A methionine lies exposed on a helix of the target, a globin domain-containing protein from Arachis. With a neighbouring isoleucine and valine it forms a hydrophobic patch, flanked by charged residues, against which a nanobody (VHH) binder is modelled. All structures and binding effects described here are computed, not measured.

Target sequence: MEFTEEQEALVVNSWDVLKNNSADLGLKFFLKIFSAAPAATALFSYLKDSKVPLDQNPKLKTHATIVFVMIGESAIQLRKTGKAMDESDLKHLGAVHFKFGVLHEHFQVARKALLETIKEGGGELWSPALSNAWGVAYDHLVASIESQIK

Starting nanobody sequence: QVQLVETGGGLVQAGGSLRLSCAASGSISSIREMGWFRQAPGKEREFVATIFWRFGITYYADSVKGRFTISRDNGKNMVYLQMHSLKPEDTAIYYCAAALWLALGDEEDYDYWGQGTQVTVSS

Predicted structure:
């Protein structure tokens, strides 16, 4: 466990700012994933029928908002409780990721996309220390989800 | 098993308002999304609005944006559809639906359905 008191404070303070823009940042996050791994679009059924660019797809924006908020809130819960998420949510996320064949390498593509998104959205709050803190929180969340993949 | 019961349907004049409620019972801890669909006479059932079980995140069909608001009451497992500025085109049977994961308006991804409540908007 490498989550220091300083890292916890950086995450908590930055999340207050980031979550106010969660829809836009969530969408940026997913667009960065798709830029790095275009084949990932096939995992999202609502994209196959889309008549609009990805950046204007309202289902994608909504889904991406949910995921971005879940990541940020899991980091807050980790500080408060020692667990990134409640057990029932982790089991559900594990099952979903297993169903769609999500591998560790997919989580690593998302890790880079997340940290780049936080850099763009963090403004004057951003520093290498902030990036490292979010990386630690994300890695804990991913380890928790992967422990539920059967 | 999850059971969904809709209430609040009725007759209302164009421009009026109506609030629909959906009560979920049974094995509800696994639900991650609840929403509303509607079916007008002679038409296919269409998506109206949906709400994710945490964080207040919602998604609406374009035809109802700005007029309808979906919300939920965590303490009672209730979902509401507040409808304003109603039009004759909103006349339909309104169905509550629940999903075990993210469905985002894709009818085939909702796992449980209510029996529906009639909304009639007169001109």
């Amino acid at each position: 466990m490498e989550f220091t008191e300083e890292q916890e404070a950086l995450v908590v303070n930055s999340w207050d700012v980031l979550k106010n823009n969660s829809a836009d940042l969530g969408l940026k996050f997913f667009l960065k994933i798709f830029s790095a791994a275009p084949a990932a679009t096939a995992l999202f059924s609502y994209l196959k029928d889309s008549k609009v660019p990805l950046d204007q797809n309202p289902k994608l924006k909504t889904h991406a908002t949910i995921v971005f908020v879940m990541i940020g809130e899991s980091a807050i819960q980790l500080r408060k409780t020692g667990k990134a998420m409640d057990e029932s949510d982790l089991k559900h996320l594990g099952a979903v990721h297993f169903k769609f064949g999500v591998l560790h390498e997919h989580f690593q593509v998302a890790r880079k996309a997340l940290l780049e998104t936080i850099k763009e959205g963090g403004g004057e709050l951003w520093s290498p220390a902030l990036s490292n803190a979010w990386g630690v929180a994300y890695d804990h969340l991913v380890a928790s989800i992967e422990s539920q993949i059967k | 098993q999850v059971q969904l019961v809709e209430t609040g349907g009725g007759l209302v004049q164009a421009g009026g308002s109506l609030r629909l409620s959906c009560a979920a019972s049974g094995s509800i801890s696994s639900i991650r999304e609840m929403g509303w669909f509607r079916q007008a006479p002679g038409k296919e059932r269409e998506f109206v609005a949906t709400i994710f079980w945490r964080f207040g995140i919602t998604y609406y069909a374009d035809s109802v944006k700005g007029r309808f608001t979906i919300s939920r009451d965590n303490g009672k497992n209730m979902v509401y559809l507040q409808m304003h500025s109603l039009k004759p085109e909103d006349t339909a049977i309104y169905y509550c639906a629940a999903a075990l994961w993210l469905a985002l308006g894709d009818e085939e991804d909702y796992d449980y359905w209510g029996q529906g409540t009639q909304v009639t908007v007169s001109s």

Residues are numbered sequentially along each chain, not by an antibody scheme. All substitutions are in the binder, and each mutant is compared with its parent, the best design up to that point.

Consider p.Asp106Glu in CDR3, where the aspartate forms a salt bridge with target Lys59. Relative to the parent, predicted affinity is neither clearly raised nor lowered, and the parent is kept. Glutamate makes the same bridge, suggesting that the pairing tolerates an extra methylene.

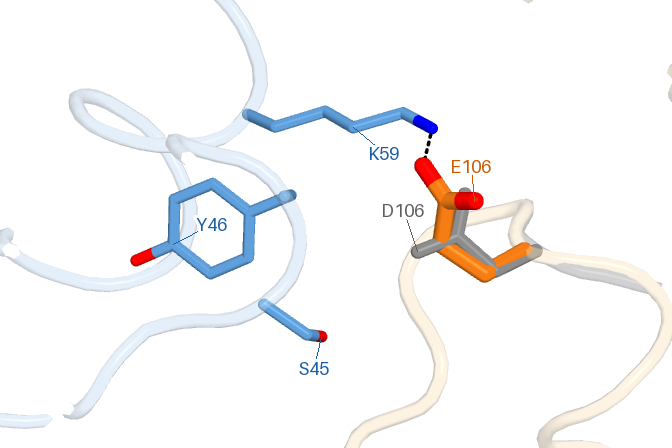
Binder p.Asp106Glu, with the old side chain in gray, the new in orange, and target Ser45, Tyr46 and Lys59 in blue. Here and below, any dashes link polar atoms that lie close in one sampled model; the discussion ignores those that don't recur across predictions.

The substitution p.Phe55Trp enlarges a CDR2 ring that rests on target Val69, Met70 and Glu73. Predicted binding resembles that of the parent, which is retained. Tryptophan covers the same residues, so the patch appears to accept a larger aromatic without rewarding it.

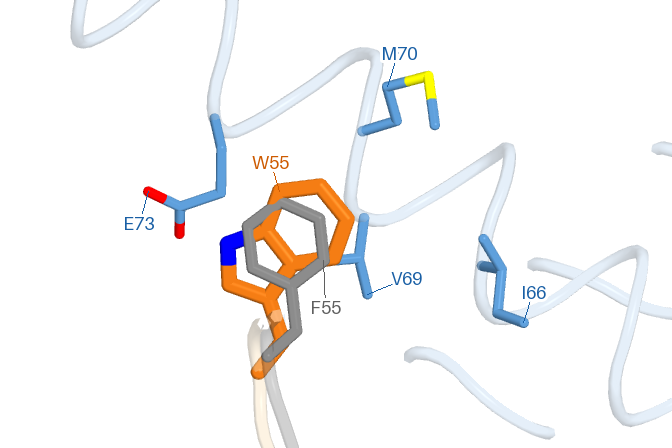
Binder p.Phe55Trp beside target Ile66, Val69, Met70 and Glu73.

Binder Tyr59, in CDR2, lies against target Pro58 and Lys59. With p.Tyr59Trp in place, the binder is predicted to underperform the parent by a wide margin. Tryptophan keeps Lys59 but trades Pro58 for target Thr62, while binder Phe52 gains Thr62 and loses target Met70. The bulkier ring may displace CDR2 along the helix.

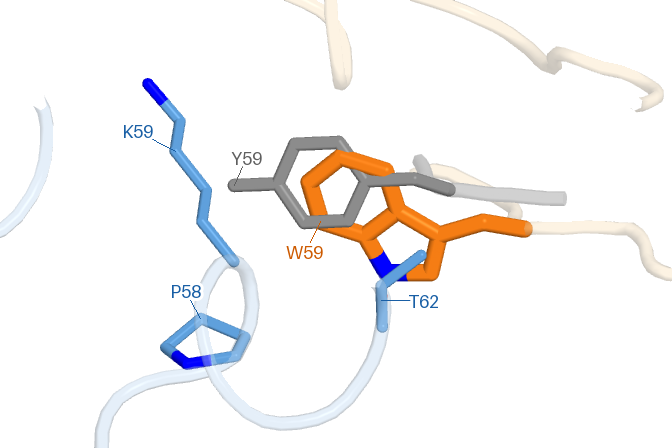
Binder p.Tyr59Trp beside target Pro58, Lys59 and Thr62.

Consider p.Thr58Asn, at a CDR2 position that only grazes target Thr62. Computed affinity is lowered relative to the parent. Asparagine makes the same marginal contact, so the contacts do not explain the loss.

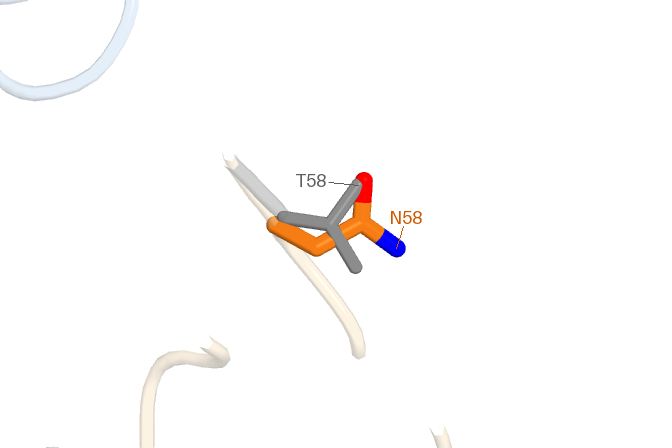
Binder p.Thr58Asn, with no target residue near enough to draw.

The next mutant combines p.Phe55Leu, at the ring on the hydrophobic patch, with p.Leu104Gly, at a CDR3 leucine touching target Thr62 and His63. Its predicted binding trails far behind the parent's. The complex cannot be modelled reliably. Removing nonpolar surface from two loops is a plausible cause, but the two effects cannot be separated.

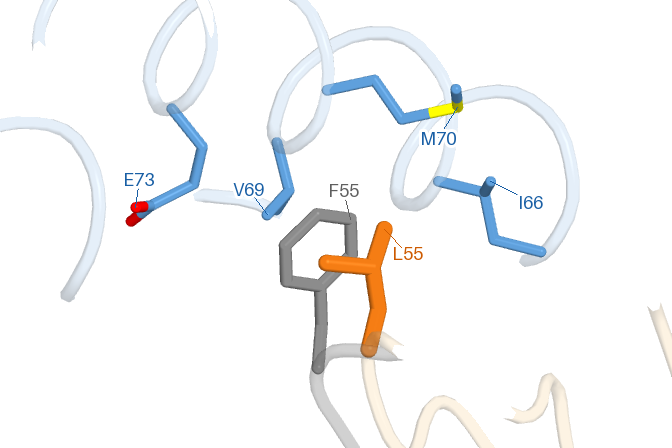
Binder p.Phe55Leu, superposed on the parent's pose, beside target Ile66, Val69, Met70 and Glu73.

Binder Trp101, in CDR3, leans on target His92 and Val96. With p.Trp101Ser in place, the binder is predicted to outperform the parent, and it becomes the new parent. Serine only brushes His92, and binder Trp53, Leu102 and Leu104 lose contact with target Asp89, Ile66 and His63, respectively. These losses do not explain the gain, though they suggest that the tryptophan's packing is dispensable.

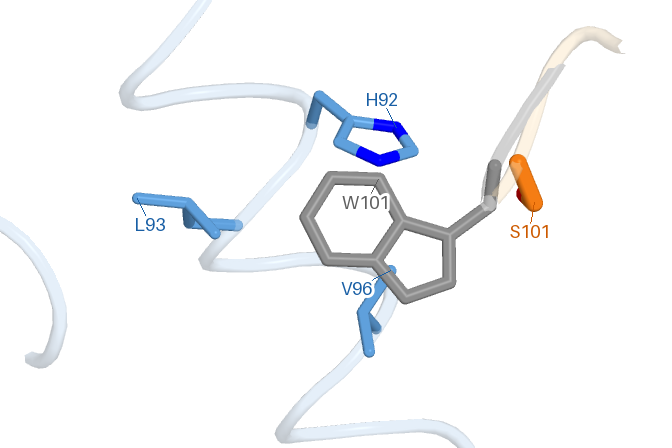
Binder p.Trp101Ser beside target His92, Leu93 and Val96.

Consider p.Arg32Asn, p.Leu100Val and p.Leu104Phe together. In CDR1, Arg32 forms a salt bridge with target Asp89, hydrogen-bonds to the Ser88 backbone and rests on His92. In CDR3, Leu100 skims target His92, and Leu104 meets target Lys59 and Thr62. Predicted affinity is sharply lowered, and no dependable binding geometry emerges. Loss of the arginine's charge pairing may contribute, although no substitution is isolated.

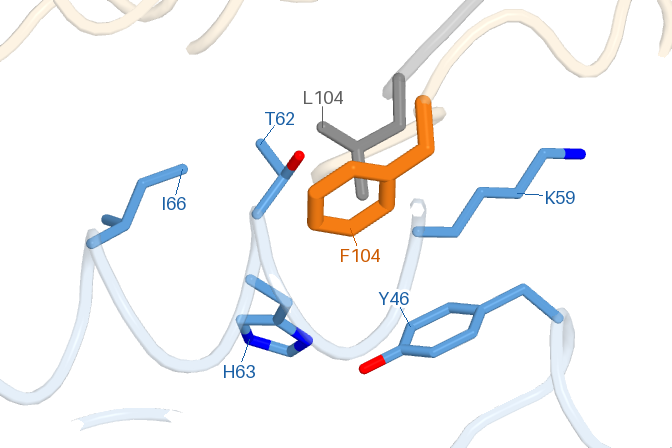
Binder p.Leu104Phe beside target Tyr46, Lys59, Thr62, His63 and Ile66.

The pair p.Ile57Phe and p.Thr58Ile alters CDR2, where Ile57 nestles among target Thr65, Ile66 and Val69 and Thr58 just reaches target Thr62. Computed binding falls far short of the parent's, and the binder's placement is uncertain. A rigid ring may fit poorly where a branched side chain sat, but position 58 has already proved sensitive by itself.

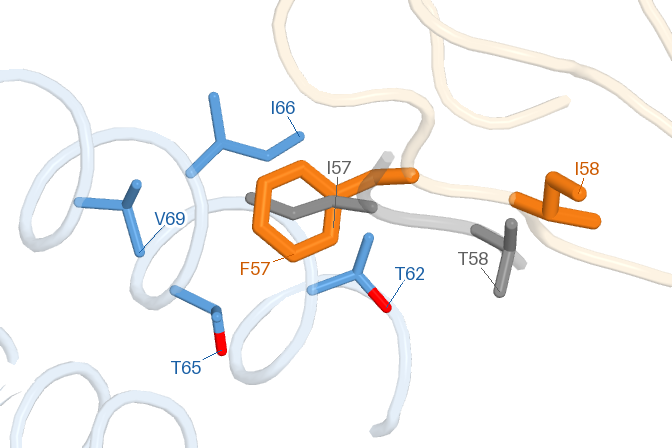
Binder p.Ile57Phe and p.Thr58Ile beside target Thr62, Thr65, Ile66 and Val69.

Binder Phe52, in CDR2, covers target Ile66 and Met70, adjoining Phe55 on the patch. With p.Phe52Pro and p.Phe55Thr in place, the binder is expected to underperform the parent greatly. Both new residues touch only Ile66. Binder Arg54 gains target Met85, Leu102 regains Ile66, and Leu104 shifts from target Lys59 and Thr62 to His63. These contacts apparently cannot replace aromatic cover of the patch, and proline may also distort the loop.

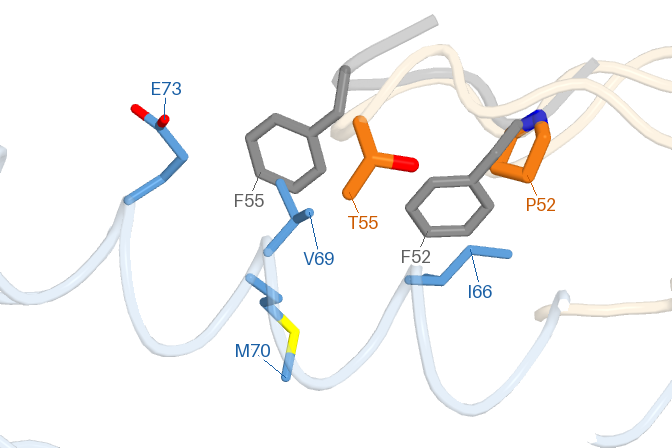
Binder p.Phe52Pro and p.Phe55Thr beside target Ile66, Val69, Met70 and Glu73.

Consider p.Phe52Tyr with p.Ser101Phe, changing the ring on target Ile66 and Met70 and the serine near target His92. Predicted affinity is raised, and both substitutions are carried forward. Tyr52 preserves the ring's contacts, while Phe101 lies against target His92 and Val96. Either the added hydroxyl or the renewed packing could help, although tryptophan at 101 touched the same residues and fared worse than serine.

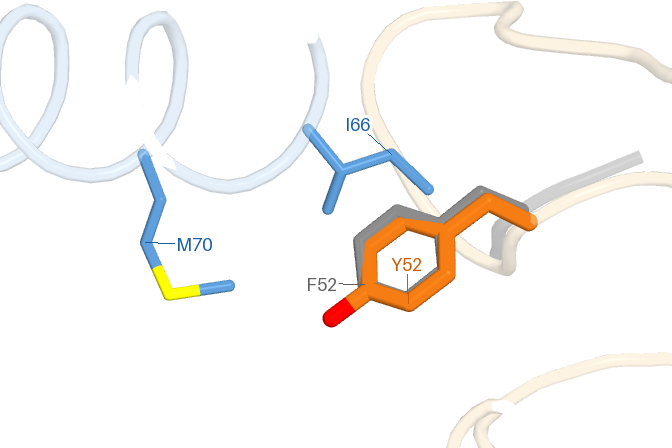
Binder p.Phe52Tyr beside target Ile66 and Met70.

Another mutant carries p.Phe55Tyr, p.Ile57Phe and p.Phe101Ile, replacing two residues that share target Val69 and the ring on target His92 and Val96. Its modelled binding trails the parent's by a large margin. Tyr55 and Phe57 keep their predecessors' partners, but Ile101 scarcely reaches target Val96 and Phe100. Binder Tyr52 loses target Met70, and Leu102 gains target Ile66. Crowding in CDR2 is possible: both mutants containing p.Ile57Phe fare badly, though neither isolates it.

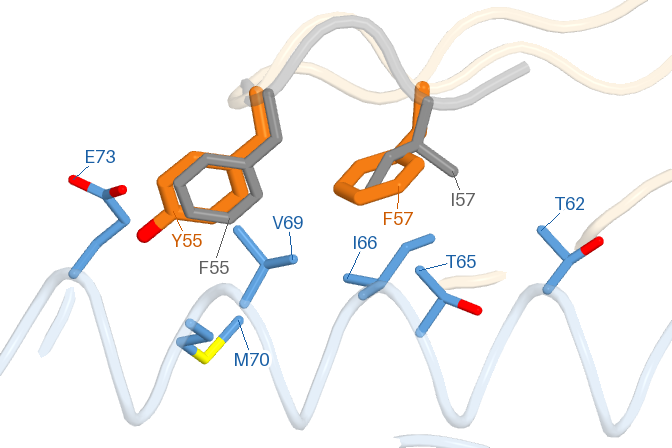
Binder p.Phe55Tyr and p.Ile57Phe beside target Thr62, Thr65, Ile66, Val69, Met70 and Glu73.

Binder Tyr52 and Ile57 together cover target Thr65, Ile66, Val69 and Met70. With p.Tyr52Arg and p.Ile57Val in place, the binder is predicted to perform far below the parent. No trustworthy arrangement of the complex results. Placing a charge against nonpolar residues while trimming a neighbouring side chain probably undermines the packing.

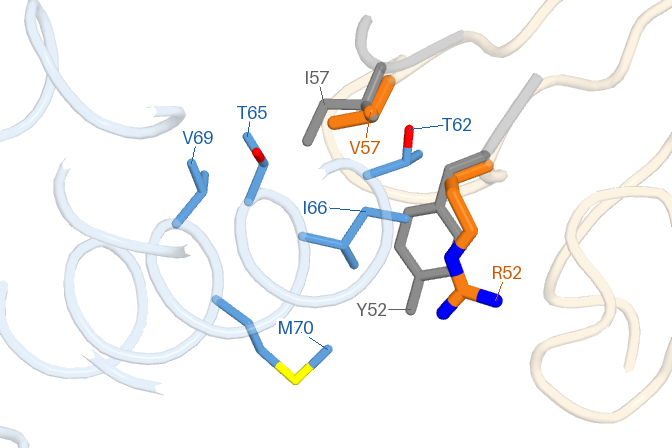
Binder p.Tyr52Arg and p.Ile57Val beside target Thr62, Thr65, Ile66, Val69 and Met70.

Consider p.Phe55Met, which changes only the ring on target Val69, Met70 and Glu73. Computed affinity is greatly lowered. Methionine touches target Ile66, Val69 and Met70 but not Glu73, and binder Tyr52 loses Met70. Since tryptophan was tolerated here, the patch seems to need a broad, flat ring more than hydrophobicity alone.

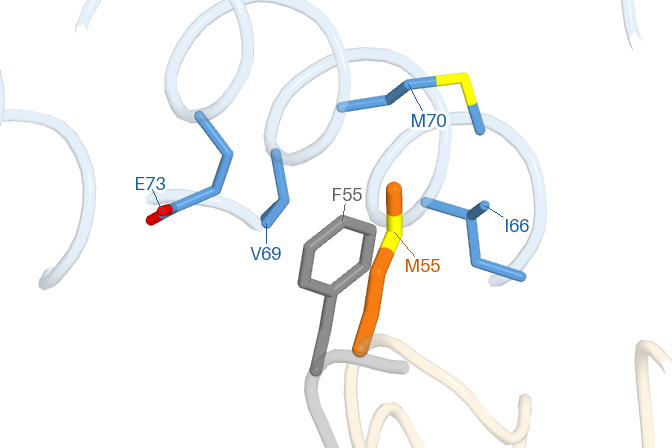
Binder p.Phe55Met beside target Ile66, Val69, Met70 and Glu73.

The combination p.Tyr52Phe, p.Phe55Leu and p.Leu102Phe alters both rings on target Met70 and a CDR3 leucine on target His63. Predicted binding lags far behind the parent's. Phe52 touches only target Ile66, and Leu55 only Ile66 and Val69, so neither covers Met70. Phe102 keeps His63 and adds Ile66, binder Tyr59 gains target Thr62, and Leu104 loses target Lys59. Loss of the ring at 55 is a likely contributor, given the methionine result.

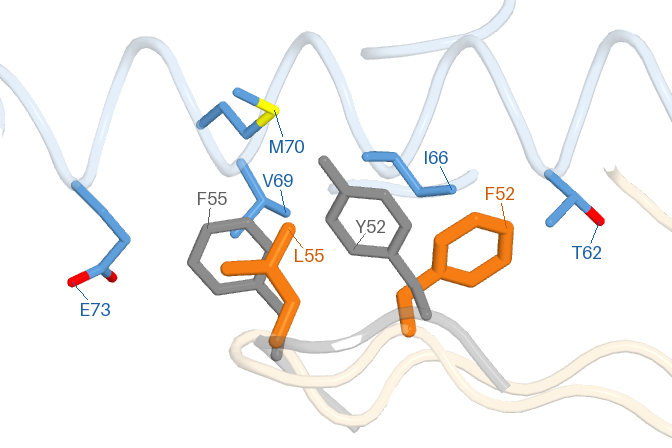
Binder p.Tyr52Phe and p.Phe55Leu beside target Thr62, Ile66, Val69, Met70 and Glu73.

In CDR3, Phe101 contacts target His92 and Val96, Asp106 pairs with target Lys59, and Asp109 has no persistent partner on the target. With p.Phe101Ala, p.Asp106Glu and p.Asp109Lys in place, the binder is predicted to outperform the parent, and all three are kept. Ala101 merely grazes His92, Glu106 retains the salt bridge, Lys109 hydrogen-bonds to target Ser45, and binder Leu104 gains target Tyr46. As p.Asp106Glu alone was neutral earlier, the gain may come from the new hydrogen bond or the smaller residue at 101.

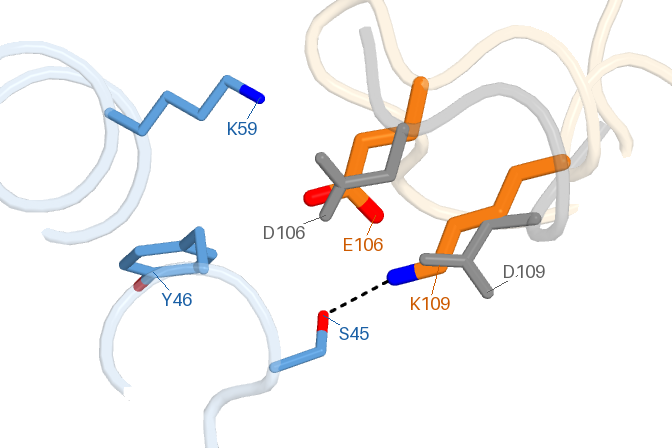
Binder p.Asp106Glu and p.Asp109Lys beside target Ser45, Tyr46 and Lys59.

This mutant is the best design overall. It differs from the start by p.Phe52Tyr, p.Trp101Ala, p.Asp106Glu and p.Asp109Lys, and is predicted to bind far better, with a confidently modelled interface.

Final nanobody sequence: QVQLVETGGGLVQAGGSLRLSCAASGSISSIREMGWFRQAPGKEREFVATIYWRFGITYYADSVKGRFTISRDNGKNMVYLQMHSLKPEDTAIYYCAAALALALGEEEKYDYWGQGTQVTVSS

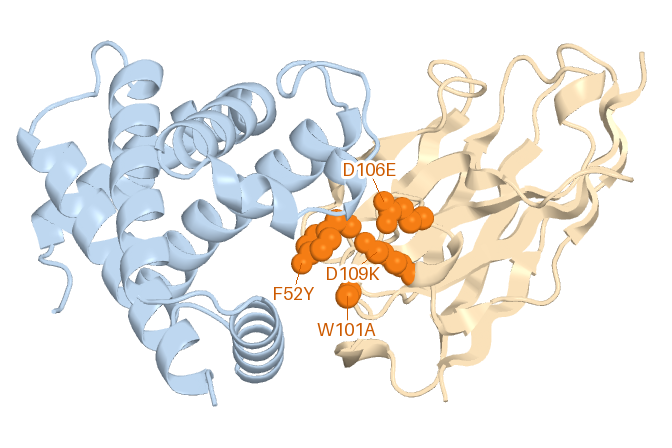
The final complex, with the target in pale blue, the binder in pale orange, and side chains that differ from the start as orange spheres.

The predictions favor a binder that covers target Ile66, Val69 and Met70 with CDR2: tyrosine or phenylalanine at 52, phenylalanine or tryptophan at 55, and isoleucine at 57. Around this core, the favored design pairs Arg32 and Arg54 with target Asp89, either acidic residue at 106 with target Lys59, and Lys109 with target Ser45. Binder Tyr59 rests on target Pro58 and Lys59, Leu102 on His63, and Leu104 on Tyr46, Lys59 and Thr62, while position 101 can be small.

Single substitutions argue against methionine at 55, asparagine at 58 and tryptophan at 59. Combined mutants warn, less conclusively, against leucine, threonine or tyrosine at 55, proline or arginine at 52, phenylalanine at 57, and replacing Arg32 or Leu104.